Biochemist: The target is the addiction module antidote protein of the HigA family from Brevundimonas.

Target sequence: MPDRPSTWTPATPAELLRGKLEGRDSLTQDQLAQALGVTRYSVNQILNDKRNITAEMALRLERVFGETAEFWMDVQRDVDLHRARHRLGKTLDALPVVKIDSGPPIASLDSLFPKDDAA

Starting binder sequence: SNMVVTAETVRRLAEALAEPDGLDAAARFLVQNGLTDDEVQTIMDTFEERIKGLDLSPEEKAEILADAVREYLAQ

Structure prediction before any mutation:
């Protein structure tokens, strides 16, 4: 999100999910697990930021909470990229830009694989 | 819980652990075999600590998880 302060960090799936539990006074991890059709262990792993949101879990969350599966996957993607940028630091800036010559325009999607040569 | 860890249990755990979401599948298997959510949480936490940082096959992980189950049930 390009307009945020440089110190900004994205909300994690864990933080967003905890916020949903706090908005429902009686909703326990057990009750959420039951609604999602998963074990309490699986819910606990997500809430403690020990497990990424998978596509399957995102679909289950969509059914239970209404935000789209794509929303949940976007949240996870933003966190993953943020953490990776932090881990890599200046390493990314040192990587060379490689211009790849893919040859003539592709006539159809079926011609993408295999390619005869790559530059 | 009256769960008994047999050779079939170990094979089923290996199958579960080979799935893309293997930890979730393994936890689901343990609940289906009569362990409570509290028991599964304890067992899975032990298991995860034991495999931390190791590059193991699903079969090797299944043996470690089966051991964690046996140890828990022996208490």

Structural biologist: Every structure and binding effect here is predicted by computation rather than measured.

Biochemist: What does D38W+Q41S do to the binder?

Structural biologist: Computed binding goes down. In the parent sequence, D38 forms a salt bridge with target R40, while Q41 lies against target Y41 and hydrogen bonds to target N44. Tryptophan lacks the charge and serine the reach, so either could matter, but the variant cannot be placed reliably.

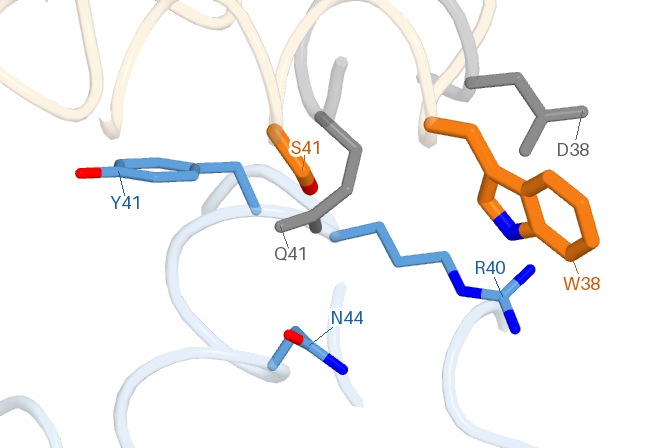
D38W+Q41S beside target R40, Y41 and N44, with old side chains gray, new ones orange and target residues blue. The close-ups each come from a single predicted structure, whose polar contacts are dashed; a bond that most other predictions lack is treated as absent in the text.

Biochemist: What about M44R?

Structural biologist: It brings a large predicted loss. Binder M44, in helix 3, rests against target Y41. Arginine's position is uncertain, but its charge may suit that ring contact less than a flexible, nonpolar methionine does.

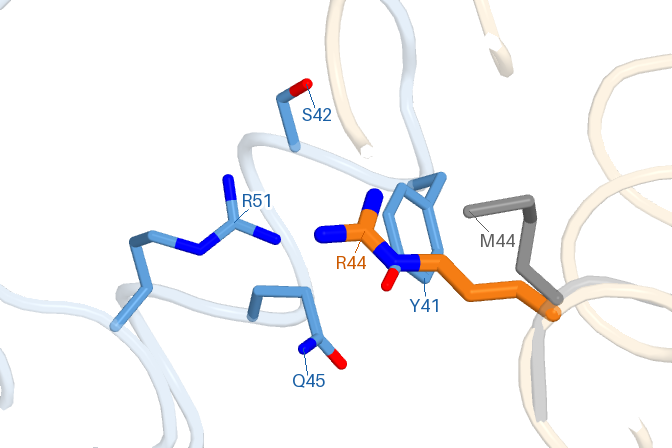
M44R overlaid on the parent complex, with target Y41, S42, Q45 and R51.

Biochemist: And A27F+M44I?

Structural biologist: Predicted affinity decreases sharply. Binder A27, in helix 2, sits against target T39 and Y41, so both swaps alter residues touching that tyrosine. Phenylalanine may crowd it, though no dependable arrangement emerges to show this.

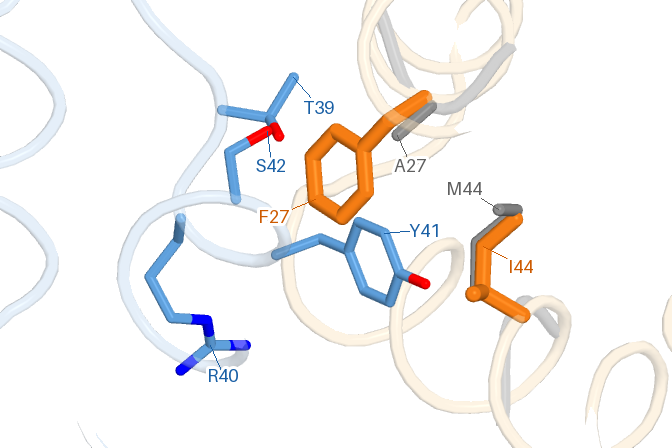
A27F+M44I overlaid on the parent complex, with target T39, R40, Y41 and S42.

Biochemist: How does D21G+D24M fare?

Structural biologist: It is a much poorer predicted binder, with no clear placement. Glycine removes a binder loop charge close to the similarly negative target E56, but methionine gives up the carboxylate that hydrogen bonds to target S42 and pairs with target R51.

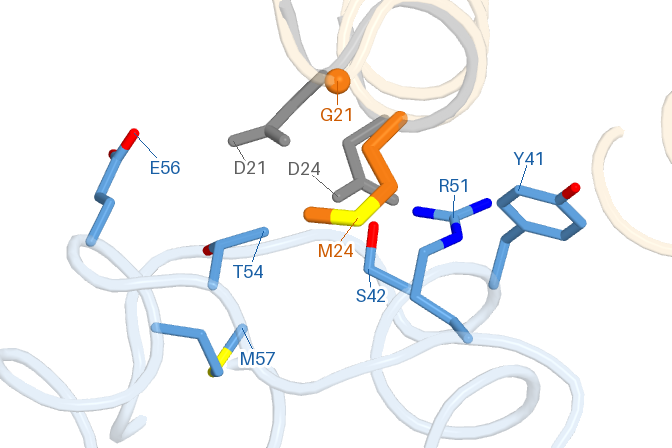
D21G+D24M superimposed on the parent complex, near target S42, R51 and E56.

Biochemist: What happens with D24N+Q41L?

Structural biologist: Computed binding goes far down. Asparagine cannot form a salt bridge with target R51, and leucine's side chain cannot hydrogen bond to target N44. The new contacts are uncertain, and neither swap can be singled out.

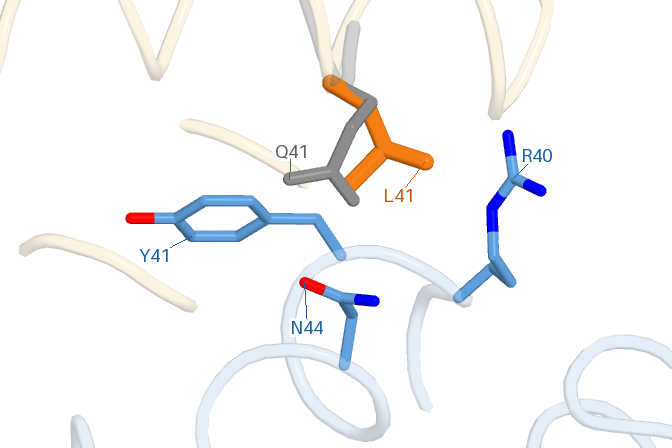
Q41L overlaid on the parent complex, with target R40, Y41 and N44.

Biochemist: And A27Y+D45L?

Structural biologist: The predicted loss is large, and the binding geometry is unresolved. Binder D45 only grazes target Y41 and Q45. Tyrosine may be too bulky where alanine meets target T39 and Y41, although the leucine could also contribute.

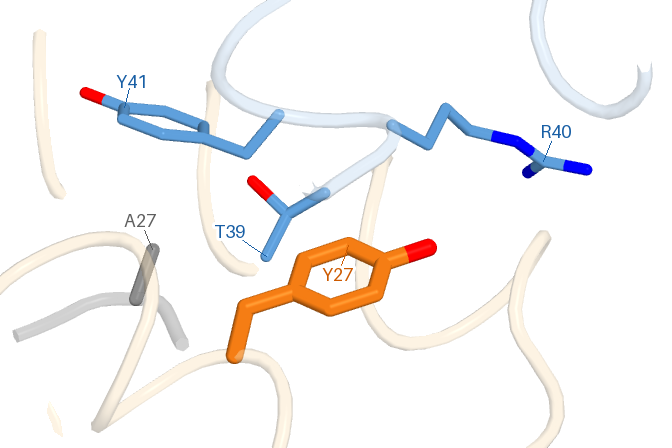
A27Y beside target T39, R40 and Y41.

Biochemist: What does D24G do?

Structural biologist: Predicted affinity decreases steeply. Glycine has no side chain to offer target S42 or R51, and it may also loosen binder helix 2. Without a trustworthy model of the complex, both explanations stay open.

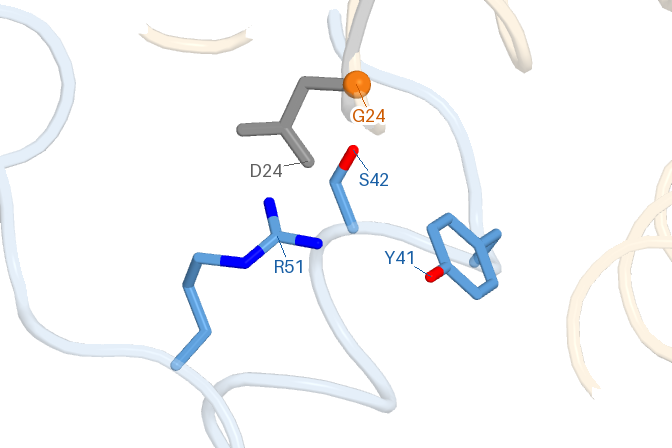
D24G superimposed on the parent complex, near target Y41, S42 and R51.

Biochemist: What about M44I alone?

Structural biologist: It gives a large predicted loss even without A27F. Isoleucine is nonpolar but branches near the backbone, so it may fit target Y41 less well than methionine. Where it would sit is unclear.

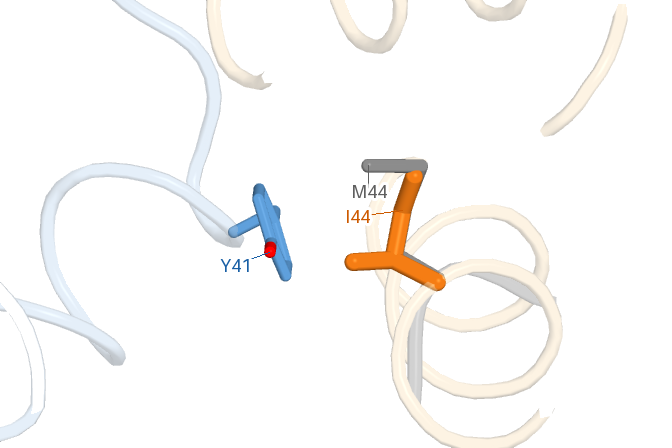
M44I overlaid on the parent complex, beside target Y41.

Biochemist: And M44Y?

Structural biologist: This design is a far poorer predicted binder. No reliable contact replaces methionine's with target Y41. With charged, branched and aromatic replacements all disfavored, the site seems to prefer a slender, nonpolar chain.

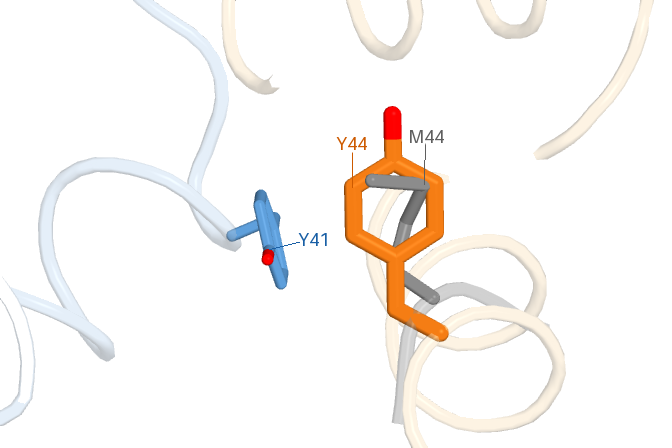
M44Y superimposed on the parent complex, beside target Y41.

Biochemist: How does D37Y+D45M compare?

Structural biologist: Computed binding goes down heavily, and the docking is uncertain. Binder D37 leans on target R40 and makes a backbone hydrogen bond with it, but also lies near the negative target D30. Any relief of repulsion seems outweighed, perhaps by tyrosine's bulk or by the methionine swap.

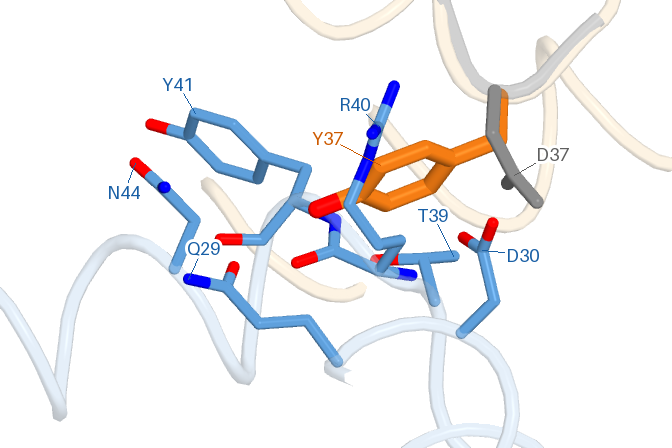
D37Y overlaid on the parent complex, near target D30, T39 and R40.

Biochemist: And D21T+M44I?

Structural biologist: There is a large predicted loss, with no settled placement. Removing the binder charge near target E56 does not rescue M44I at target Y41. The parent sequence is still the starting one.

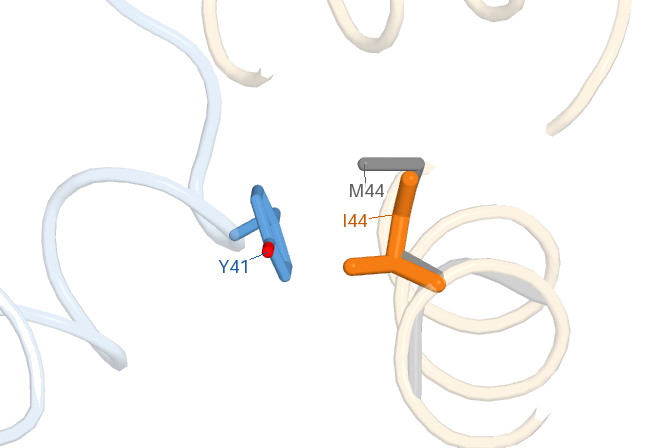
M44I from this design overlaid on the parent complex, beside target Y41.

Biochemist: What about Q41M?

Structural biologist: Predicted affinity increases, and this becomes the parent sequence. Methionine still lies against target Y41 and N44, without the hydrogen bond. Binder D24 gains contact with target V38 and hydrogen bonds to target T39's backbone and side chain, but loses its salt bridge to target R51. Binder D37 loses its backbone bond with target R40. The gain may reflect this wider rearrangement.

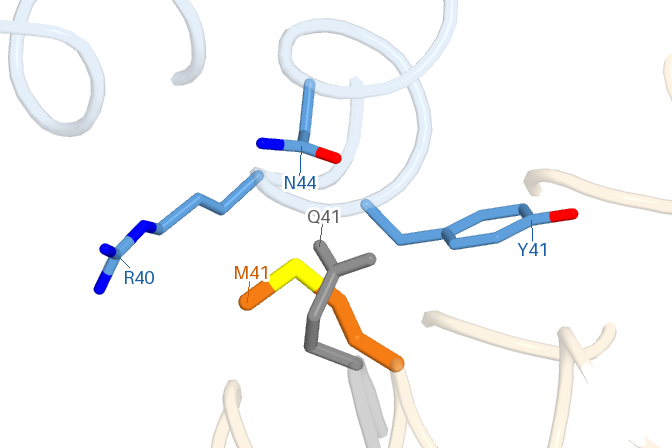
Q41M beside target R40, Y41 and N44.

Biochemist: What does D24E+D37N do?

Structural biologist: Computed binding goes down. Glutamate keeps the hydrogen bonds to target T39 and S42, while asparagine stays against target R40 and replaces the charge clash with target D30 by a hydrogen bond. These contacts do not explain the loss.

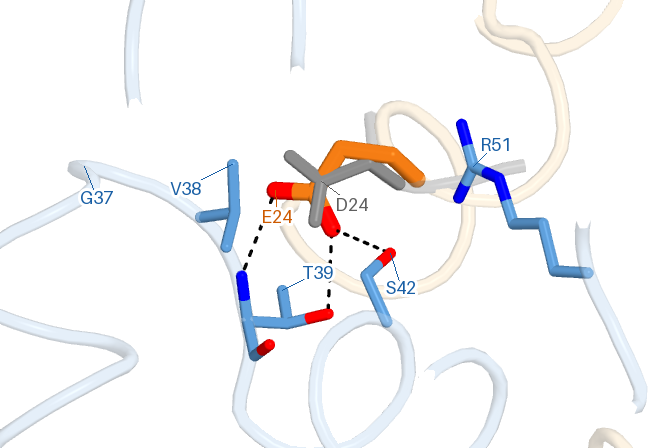
D24E among target V38, T39, S42 and R51.

Biochemist: And L23A+D24F?

Structural biologist: It is a much poorer predicted binder. Leucine rests on target R51, which alanine hardly reaches. Phenylalanine meets target Y41, S42, I46 and R51 but cannot make aspartate's hydrogen bonds. Binder A27 also leaves target T39, and binder R28 loses its hydrogen bond to target G37's backbone. The new packing apparently cannot compensate.

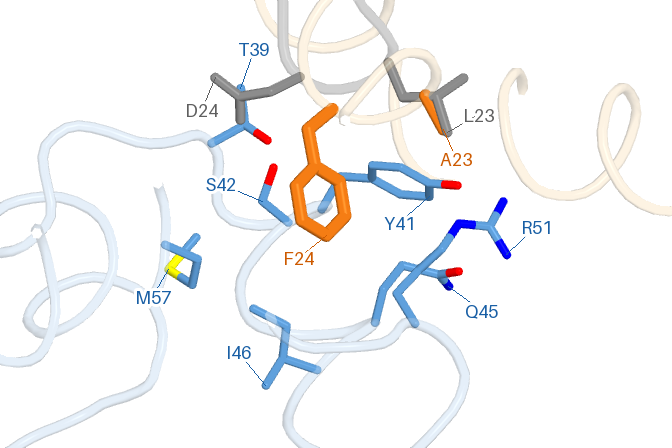
L23A+D24F among target T39, Y41, S42, I46 and R51.

Biochemist: How does L23E+A27E fare?

Structural biologist: Predicted affinity decreases greatly. Both swaps put charge where nonpolar side chains meet target R51, T39 and Y41. Burying carboxylates may cost more than any attraction to the arginine returns, though the new geometry is unreliable.

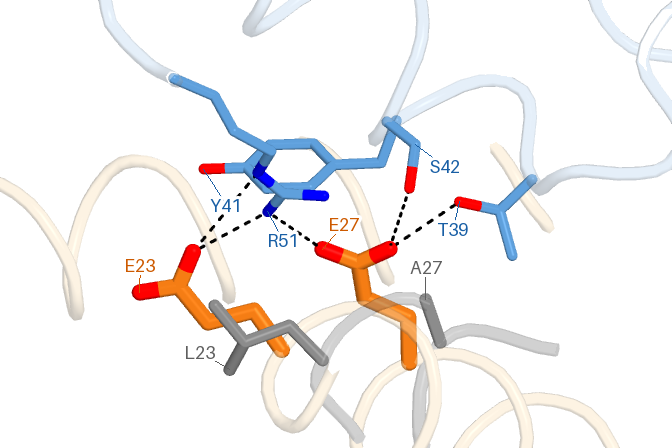
L23E+A27E beside target T39, Y41, S42 and R51.

Biochemist: What happens with D45E+V69I?

Structural biologist: Computed binding goes up, and both swaps join the parent sequence. Where aspartate only brushes the target, the longer glutamate forms a salt bridge with target K50, and binder E48 gains one with target R51. These plausibly help, but binder position 69, in helix 4, could contribute despite having no steady target contact before or after.

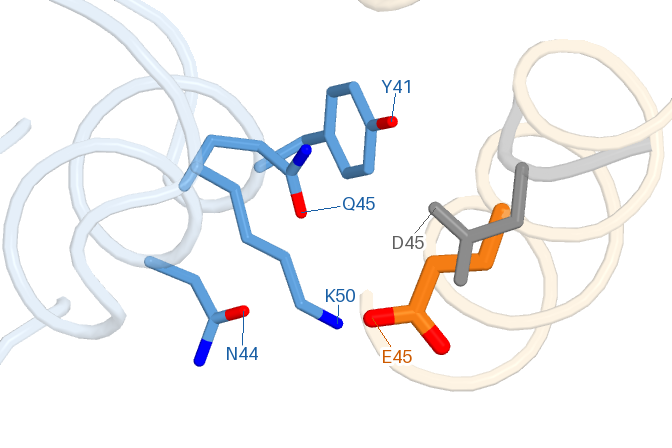
D45E beside target Y41, N44, Q45 and K50.

Biochemist: And A27L+E45A?

Structural biologist: The result is a large predicted loss. Alanine gives up the bridge to target K50, and leucine touches target Y41 but no longer T39. The binder shifts: its D24 trades target V38 and T39 for a salt bridge with target R51, and its E48 gains a hydrogen bond to target Q45. Added bulk, lost charge or both may be responsible.

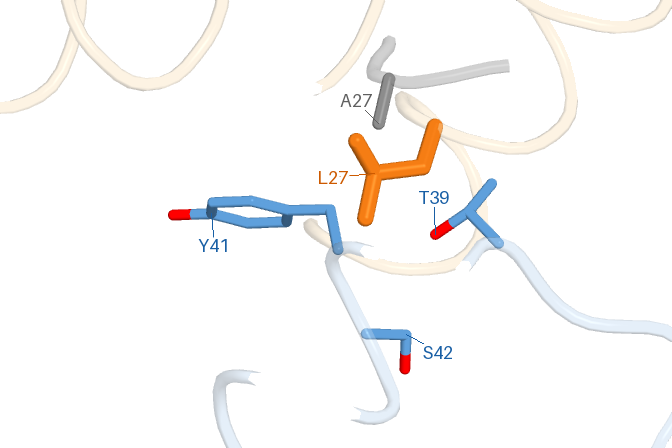
A27L beside target T39, Y41 and S42.

Biochemist: What about R11A+M41Q?

Structural biologist: It yields a predicted gain, and both swaps are kept. Glutamine stays against target Y41 and replaces methionine's packing on target N44 with a hydrogen bond. Binder position 11, in helix 1, has no lasting target contact either way. Since Q41M was favored earlier, either the changed surroundings now suit glutamine or R11A helps indirectly; the contacts cannot say which.

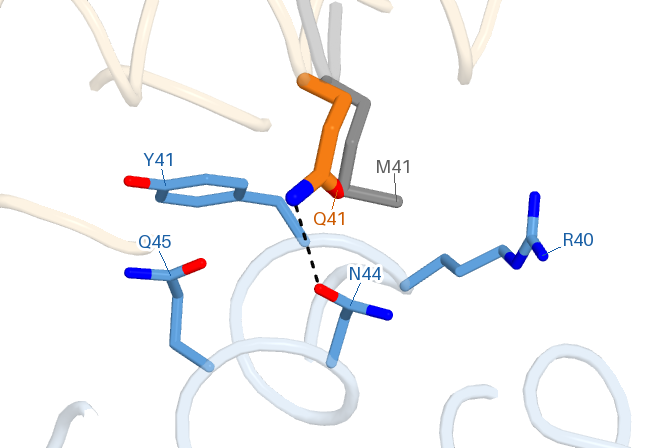
M41Q beside target R40, Y41, N44 and Q45.

Biochemist: Which design is best overall?

Structural biologist: That one, a far better predicted binder than the start, with a confidently modelled interface. Its net changes are R11A+D45E+V69I.

Final sequence: SNMVVTAETVARLAEALAEPDGLDAAARFLVQNGLTDDEVQTIMETFEERIKGLDLSPEEKAEILADAIREYLAQ

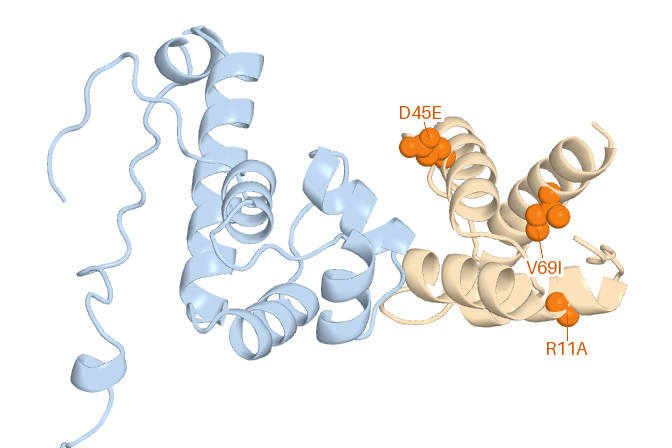
The final complex, with the target pale blue, the binder pale orange and side chains that differ from the start as orange spheres.

Biochemist: What does this target want from a binder?

Structural biologist: The predictions favor surrounding target Y41 with binder helices 2 and 3: a small A27, a flexible, nonpolar M44, a hydrogen-bonding E48, and glutamine or methionine at 41, which also meets target N44.

Around that center, they favor binder D24 hydrogen bonding to target T39 and S42, binder R28 reaching target G37's backbone, and binder L23 and D37 resting on target R51 and R40, respectively. Binder glutamates at 45 and 48 pair with target K50 and R51.

They disfavor replacing binder M44 or stripping away D24's side chain. Every design that enlarges binder A27 or changes L23 or D37 also loses predicted affinity, though always alongside another swap, so those warnings are less certain.